Biochemist: The target is a DUF5615 domain-containing protein from Alphaproteobacteria: MKFLIDANLPDQLTREFVDAGHECTHVETILPRYSPDTTIARIANETGAVVVSRDSDYAQFSRDGLLTAPLIWVRLGNLRRAALAAAIRSRLPAIINSIEAGERIIVIR

The starting antibody Fv, numbered sequentially along each chain, is: VH: EVQLQQSGAELVRAGSSVKMSCKASGYTFTFYAINWVKQRPGQGLEWIGYINPDKGSTKYNEKFKGKTTLTVDKSSSTAYMQLRSLTSEDSAVYFCARMINLFASDEGYYWGQGTTLTVSS VL: DISMTQGTSSLSARLGDRVTISCRASQDISNGLNWYQQKPDGTVSLLIYYADYLASGVPSRFSGSGSGTDYSLTISTLEQEDIATYFCQQSYLLPYTFGGGTKLEIK

Co-folded model of the target and the binder:
Amino acid sequence: MKFLIDANLPDQLTREFVDAGHECTHVETILPRYSPDTTIARIANETGAVVVSRDSDYAQFSRDGLLTAPLIWVRLGNLRRAALAAAIRSRLPAIINSIEAGERIIVIR
Amino acid sequence: EVQLQQSGAELVRAGSSVKMSCKASGYTFTFYAINWVKQRPGQGLEWIGYINPDKGSTKYNEKFKGKTTLTVDKSSSTAYMQLRSLTSEDSAVYFCARMINLFASDEGYYWGQGTTLTVSS
Amino acid sequence: DISMTQGTSSLSARLGDRVTISCRASQDISNGLNWYQQKPDGTVSLLIYYADYLASGVPSRFSGSGSGTDYSLTISTLEQEDIATYFCQQSYLLPYTFGGGTKLEIK
């Protein structure tokens, strides 16, 4: 499965997805800083990548049909990077199951 | 109002097949998996599997592979479960459900009323 | 498969009592734990999801707690309408699995 991590999340999250056997790219490795959310959504749709972001705008894009790729919406509080990574790692099997079942918006809370 | 309306009770002979239905209304059918759950009288609940209504892809509990086929008709927003080679062990109430996942985007969940299957010898 | 064990299959309590129903998973399920109520008429309703989130429309006397392998459902003040069977269910790994149920009766 392919994942695309938005700029509002740390690059180190890519390791959690890669360690689980997935492809993962942080948007800042392929796009200018502060690229519009609509650009990121278009790339996700074209590549089939799951968007990973804190930004509620992607949830609205999914409801509006602008984002057809799945969304992982991180609504965890202001965690330190290590705690955030651990939270994703522990939940990742269930996240993958939800995406495969057809859930478009996966909320991490 | 969201509803999962299941087909009526079935009385069928051992060795035959049965196909029951689950009609969804009040939400976008293709956005959520339809799960199927078995409950024998006075016993617990067993997850049979789910179907992704958009792709038609399925996941089965290994215990029910070969027994069960899940399908959907998108045009009527209806999920189906077929059981084959029926035995008395298949006598149960069967639920369809939109179950909340660990990470659901909304709190929406819904269970059908159940379909009672009685398998006679 | 992850087995789910509920500590008792039946429980009697008085109106107004605080009731706790336990559930144990055979492995860490990272709060991927739901609680269901099945009324005597067979109707199944979600009470709690993700271990401690109250489902919409569920009275605040219900709460969930726990982590790792050990989880609990609590009814702070038992009411007549709470006569039901309560099931835990893990949603962490496929196949999803249920506890055996706890039948709650008013004595």

Structural biologist: All structures and binding effects here are computed rather than measured, so they may be mistaken.

Biochemist: What does VH Tyr50→Phe + Ala104→Met + Ser105→Asp do?

Structural biologist: Tyr50, in CDR-H2, contacts target Ala101 and hydrogen-bonds to its backbone. In CDR-H3, Ala104's backbone bonds to target Arg109, and Ser105 rests on target Ile105. Predicted binding is essentially unchanged. Phe50 keeps the packing without the bond, Met104 loses the Arg109 link, and Asp105 and VH Glu107 gain salt bridges to target Arg63 and Arg109. Gains and losses probably cancel, and the starting design remains the template.

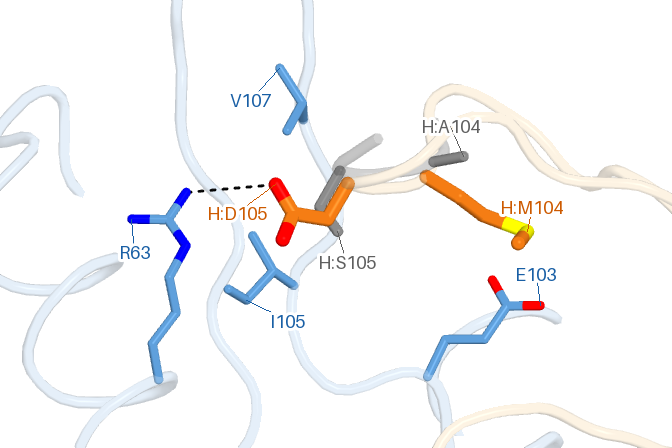
VH Ser105→Asp and Ala104→Met near target Arg63, Glu103 and Ile105, with old side chains gray, new ones orange and target residues blue. Only one of the repeated predictions is pictured each time, with dashes for its possible hydrogen bonds; only those that persist from model to model count as bonds in the text.

Biochemist: And VH Phe31→Ile + Leu102→Ala + VL Tyr92→Asp?

Structural biologist: Phe31, in CDR-H1, lies against target Arg104, and Leu102 against target Ala94. Tyr92, in CDR-L3, covers target Pro93 and bonds to the Ser90 backbone. The variant ranks worse, with no reliable placement on the target. All three mutations remove nonpolar surface, which may be the cost.

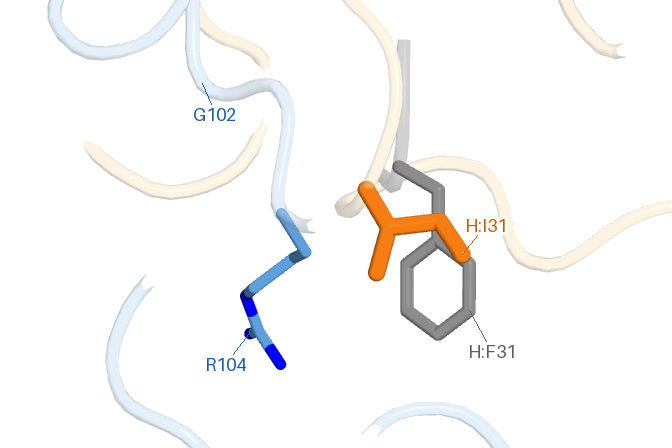
VH Phe31→Ile beside target Gly102 and Arg104.

Biochemist: What about VL Leu93→Ile + Leu94→Arg?

Structural biologist: In CDR-L3, Leu93 grazes target Pro93 and Asn97, while Leu94 sits against Asn97. Predicted affinity is much lower. The binding geometry is uncertain, but a long, charged arginine may fit this helix face poorly.

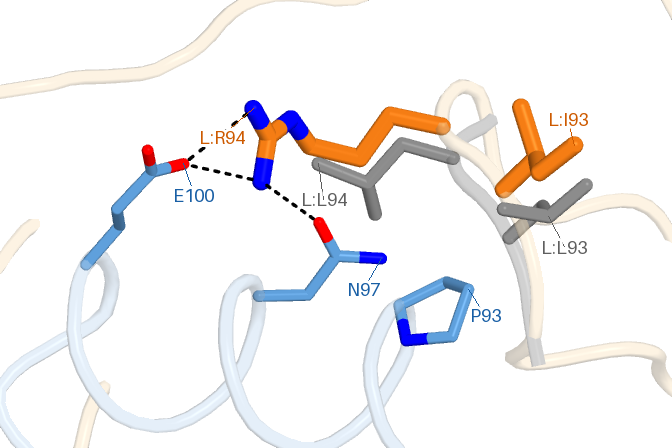
VL Leu94→Arg and Leu93→Ile near target Pro93, Asn97 and Glu100.

Biochemist: And VL Leu94→His alone?

Structural biologist: This changes only the leucine against target Asn97, and it is predicted to diminish binding. No dependable pose emerges. Together with the arginine variant, that suggests the spot prefers a nonpolar side chain, even though asparagine is polar.

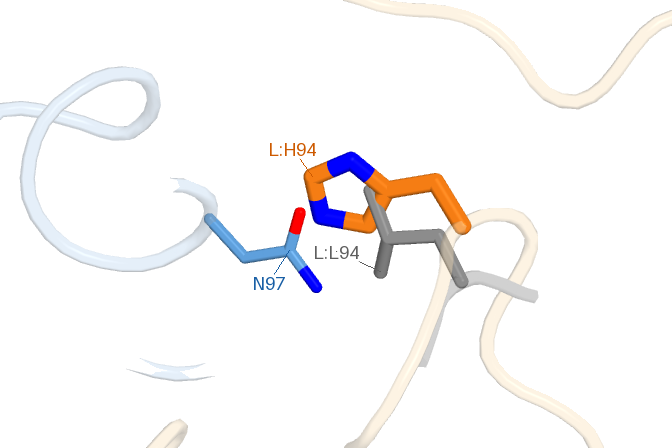
VL Leu94→His beside target Asn97.

Biochemist: How does VH Tyr32→Leu + Asn52→Asp + Leu102→Gly fare?

Structural biologist: Tyr32 brushes target Glu103, Asn52 contacts target Ala101 and bonds to the Glu100 backbone, and Leu102 meets target Ala94. It ranks far worse and has no trustworthy pose. Aspartate might be to blame, since it lacks asparagine's hydrogen-bond donor and brings negative charge near two glutamates, but it isn't tested alone.

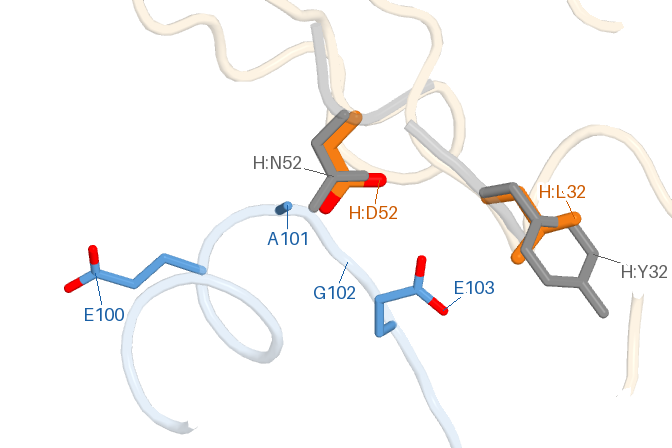
VH Asn52→Asp and Tyr32→Leu by target residues Glu100 to Glu103.

Biochemist: What happens with VL Ser30→Val?

Structural biologist: Ser30, in CDR-L1, only skims target Ser90. Predicted binding is improved, and this becomes the template. Valine lightly touches target Arg91, and VH Leu102 gains a backbone bond to target Arg109. Such sparse contacts don't really explain the gain.

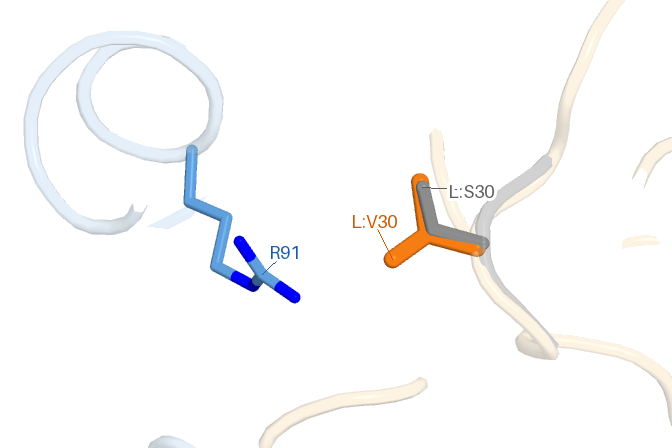
VL Ser30→Val near target Arg91, with the two binders superposed.

Biochemist: And VH Phe31→Trp + Ala104→Asp + VL Gly32→Tyr?

Structural biologist: Phe31 now just grazes target Gly102 and Arg104, Ala104 has its backbone bond to target Arg109, and Gly32 makes no lasting contact. Predicted affinity is much higher, so all three join the template. The pose shifts: Trp31 packs against target Arg63 and Arg104, Asp104 forms a salt bridge with Arg75, and Tyr32 covers Arg91 and Ala94, which VH Phe103 leaves. Aromatic rings stack well on arginines, which plausibly helps, though the credit can't be divided.

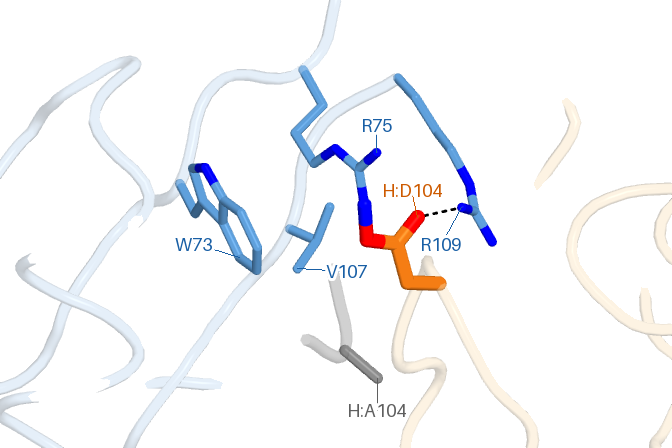
VH Ala104→Asp near target Trp73, Arg75, Val107 and Arg109, with the two binders superposed.

Biochemist: What of VH Tyr32→His + Ala33→Gly + Leu102→Gly?

Structural biologist: In this template, Tyr32 has no stable contact, Ala33 touches target Ala101, and Leu102 lies against target Glu103. The combination is expected to enhance affinity and is carried forward. Gly102 gives up its contact, but His32 and the Gly33 backbone both hydrogen-bond to Glu103, and VH Trp31 pairs backbones with target Arg104. The glutamate probably prefers these polar partners to leucine, and losing a methyl may let CDR-H1 approach.

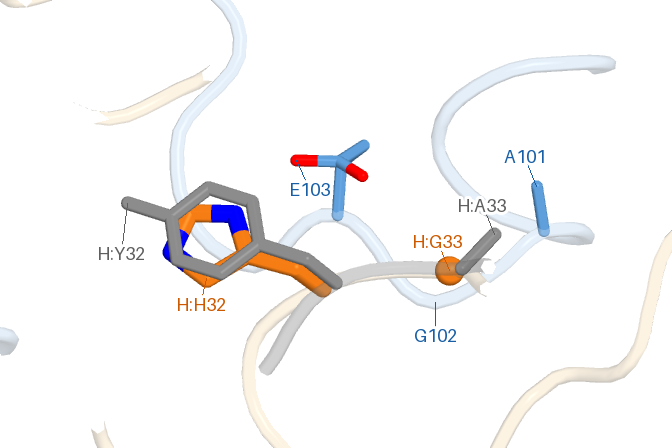
VH Ala33→Gly and Tyr32→His beside target Ala101, Gly102 and Glu103.

Biochemist: How about VH Gly33→Phe + Asn101→Tyr + VL Tyr32→Asp?

Structural biologist: Gly33 bonds to target Glu103, Asn101 skims target Ser98, and Tyr32 covers target Arg91 and Ala94. Predicted binding is sharply reduced, and the variant can't be placed with confidence. Two new rings may crowd the target's loop, while aspartate removes a broad packing surface.

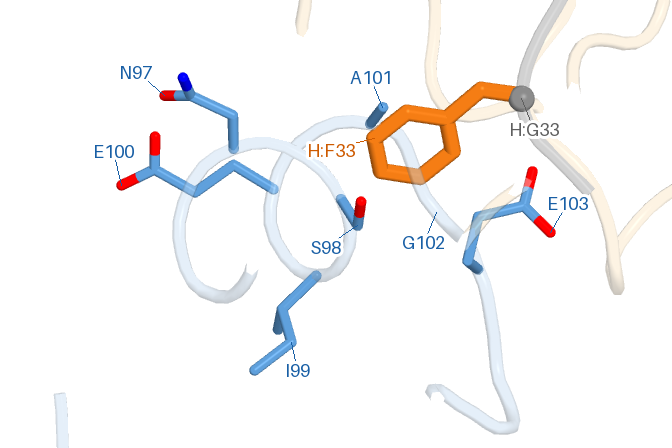
VH Gly33→Phe superposed on the template's pose, by target residues Asn97 to Glu103.

Biochemist: And VH Tyr50→His + VL Ser91→Phe + Tyr92→Thr?

Structural biologist: Tyr50 rests on target Glu100 and Ala101, and Ser91 brushes target Ala94. Tyr92 covers target Pro93 and bonds to Ser90 and Asn97. This ranks far worse. His50 keeps only Ala101, Phe91 adds no real packing, and Thr92 hardly reaches the helix. Losing both tyrosines likely outweighs new contacts elsewhere, including a salt bridge from VH Asp104 to target Arg63.

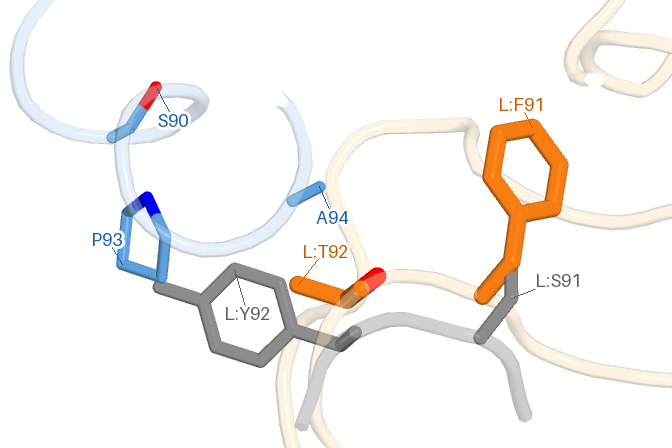
VL Tyr92→Thr and Ser91→Phe near target Ser90, Pro93 and Ala94.

Biochemist: What does VH His32→Lys + Asn52→Phe + VL Tyr92→Trp give?

Structural biologist: All three original residues hydrogen-bond to the target: His32 to Glu103, Asn52 to the Glu100 backbone, and Tyr92 to Ser90 and Asn97. Predicted affinity is far lower, with no credible pose. Phenylalanine can't replace Asn52's bond, and the larger side chains may not fit.

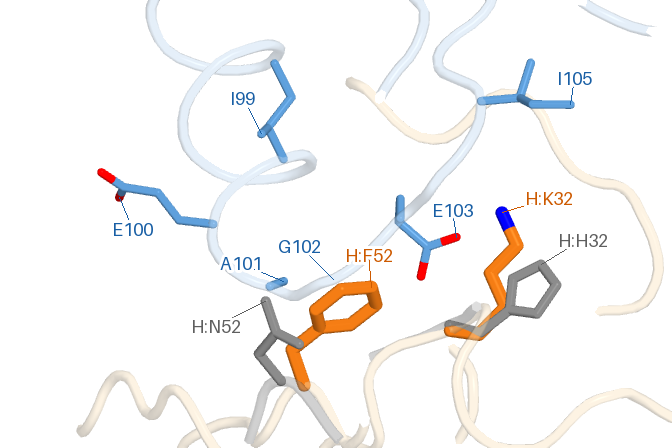
VH Asn52→Phe and His32→Lys superposed on the template's pose, near target Glu100, Ala101 and Glu103.

Biochemist: And VH Ser57→Thr?

Structural biologist: Ser57, in CDR-H2, has only a glancing contact with target Glu100. Predicted binding is about the same, so the template keeps serine. Threonine touches just as lightly, and its extra methyl presumably finds little to bury.

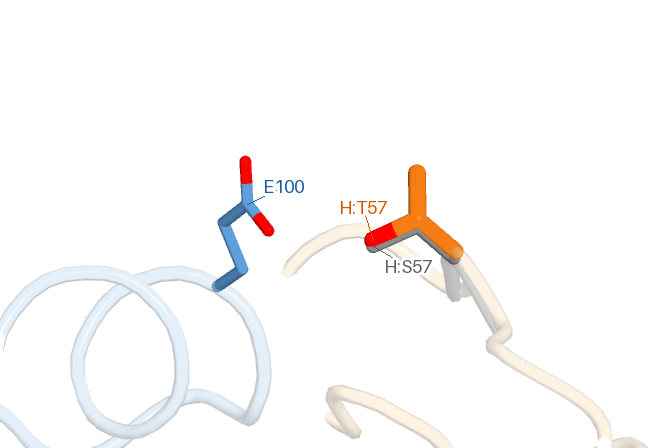
VH Ser57→Thr beside target Glu100.

Biochemist: What about VH Tyr50→Lys + Ser105→Gly?

Structural biologist: Tyr50 lies across target Glu100 and Ala101, while Ser105 now just brushes target Arg63. The pair is expected to reduce affinity greatly. Lys50 keeps Ala101 and bonds to the target's Asn97 backbone, but forms no salt bridge with Glu100. Gly105 loses contact, and VH Trp31 loses its backbone pairing. Lysine may be a poor substitute for a flat ring, and glycine may loosen CDR-H3.

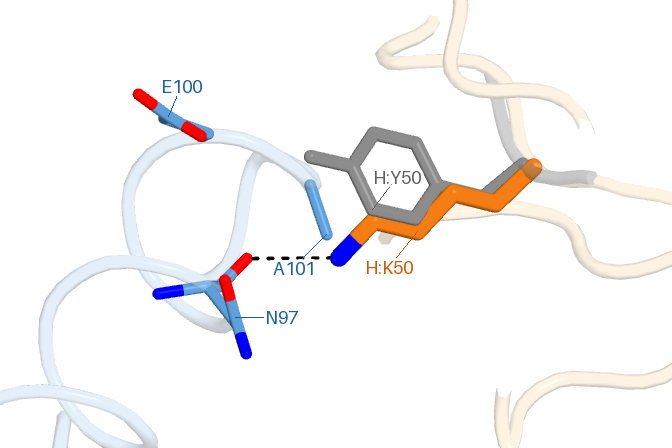
VH Tyr50→Lys near target Asn97, Glu100 and Ala101.

Biochemist: And VL Val30→Gln + Tyr50→Trp + Tyr92→Val?

Structural biologist: Val30 now sits against target Ser90, this Tyr50, in CDR-L2, bonds to target Arg91, and Tyr92 spans target Ser90, Pro93 and Asn97. Predicted binding is greatly reduced. Trp50 contacts Arg91 without the bond, Gln30 and Val92 barely reach the target, and VL Leu94 leaves Asn97. The light chain's hold on the helix appears to loosen.

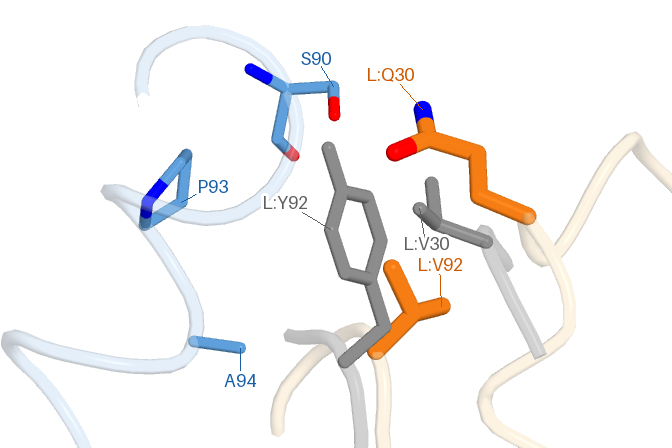
VL Tyr92→Val and Val30→Gln near target Ser90, Pro93 and Ala94.

Biochemist: How does VH His32→Thr + Gly33→Ala + VL Val30→Leu compare?

Structural biologist: His32 and Gly33 both bond to target Glu103, and Val30 touches target Ser90. It ranks worse. Leu30 keeps its contact and Thr32 keeps the bond, though not the packing, while Ala33 switches to target Ala101. VH Trp31 loses target Arg63 and its backbone pairing with Arg104. A less snug CDR-H1 may cost more than new hydrogen bonds elsewhere return.

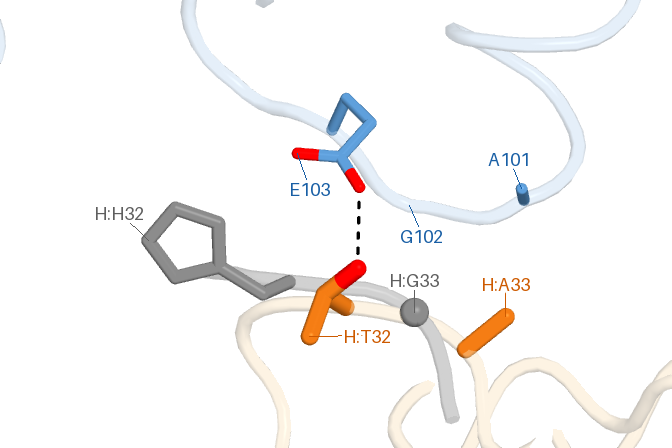
VH His32→Thr and Gly33→Ala beside target Ala101, Gly102 and Glu103.

Biochemist: And VL Tyr92→Gly by itself?

Structural biologist: Tyr92 covers target Pro93, bonds to the Ser90 backbone and uses its own backbone to bond to Asn97. Removing it is predicted to diminish binding severely. Glycine retains only faint contacts, and VH Phe103 slips off target Val107 and Arg109. This isolates the tyrosine's importance, probably for both ring packing and hydrogen bonding, and fits the losses in every variant that replaces it.

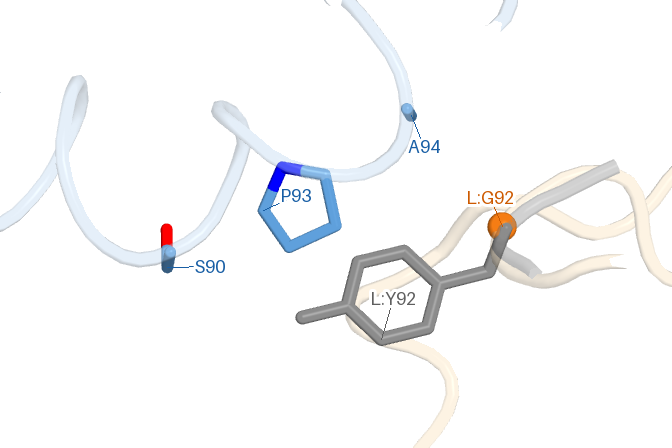
VL Tyr92→Gly near target Ser90, Pro93 and Ala94.

Biochemist: What happens with VH Ser105→Ala + Glu107→Asp?

Structural biologist: In CDR-H3, Ser105 grazes target Arg63, and Glu107 has no persistent contact. The pair is predicted to boost binding and enters the template. Ala105 settles against target Ile105, while Asp107 stays clear of the target. A methyl likely suits that hydrophobic strand residue, although an indirect effect of Asp107 remains possible.

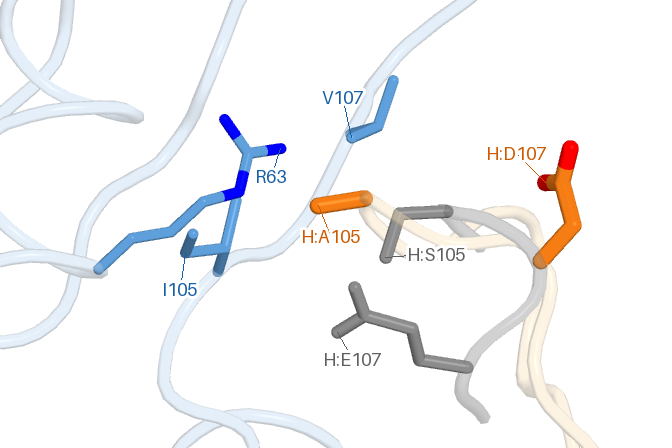
VH Ser105→Ala and Glu107→Asp near target Arg63, Ile105 and Val107.

Biochemist: And VH Tyr50→Arg + VL Tyr32→His?

Structural biologist: Tyr50 rests on target Glu100 and Ala101, and Tyr32 on target Arg91 and Ala94. Predicted affinity is lower. Both replacements keep those contacts, and Arg50 adds a bond to the Glu100 backbone. However, VH Lys59 loses its salt bridge to Glu100, and VH Ala105 leaves target Ile105. Arginine may be displacing the neighboring lysine, so the template stands.

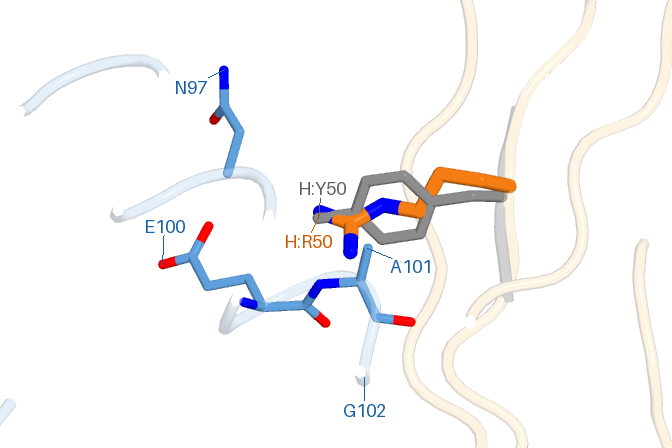
VH Tyr50→Arg near target Asn97, Glu100, Ala101 and Gly102.

Biochemist: Which design is best overall?

Structural biologist: That template, which ranks far better than the start and has a confidently predicted interface. It carries VH Phe31→Trp + Tyr32→His + Ala33→Gly + Leu102→Gly + Ala104→Asp + Ser105→Ala + Glu107→Asp and VL Ser30→Val + Gly32→Tyr.

Its sequence is: VH: EVQLQQSGAELVRAGSSVKMSCKASGYTFTWHGINWVKQRPGQGLEWIGYINPDKGSTKYNEKFKGKTTLTVDKSSSTAYMQLRSLTSEDSAVYFCARMINGFDADDGYYWGQGTTLTVSS VL: DISMTQGTSSLSARLGDRVTISCRASQDIVNYLNWYQQKPDGTVSLLIYYADYLASGVPSRFSGSGSGTDYSLTISTLEQEDIATYFCQQSYLLPYTFGGGTKLEIK

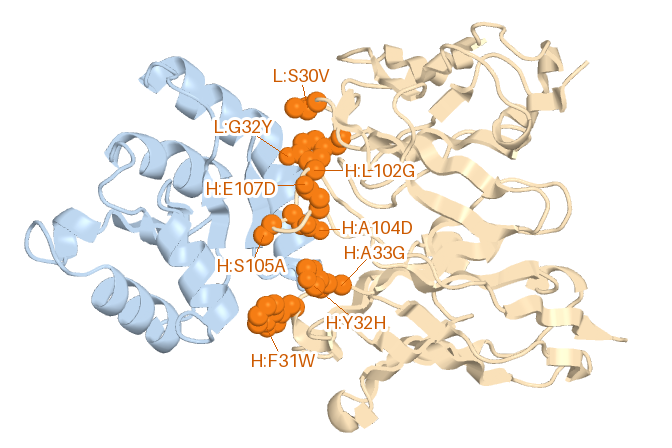
The final complex, with the target pale blue, the binder pale orange and side chains that differ from the start as orange spheres.

Biochemist: So what does this target want from a binder?

Structural biologist: Along its helix from Ser90 to Asn97, the predictions favor aromatic and nonpolar side chains: VL Tyr92, Leu94 and Val30, each supported by a single mutation, along with VL Tyr32. Around target Glu100 to Arg104, they favor close hydrogen bonding from VH His32, Gly33 and Asn52, flanked by the rings of VH Trp31 and Tyr50 and a salt bridge from VH Lys59. The target's strand takes hydrophobic partners, VH Ala105 on Ile105 and VH Phe103 on Val107. VH Asp104 is less certain, since it ends up near the like charge of target Glu103, without its earlier salt bridge.

The predictions argue against replacing VL Tyr92 or making VL Leu94 polar. More tentatively, because those mutations come in groups, they disfavor enlarging VH Gly33, changing VH Asn52, or putting a positive charge at VH position 50, however inviting the nearby glutamate looks.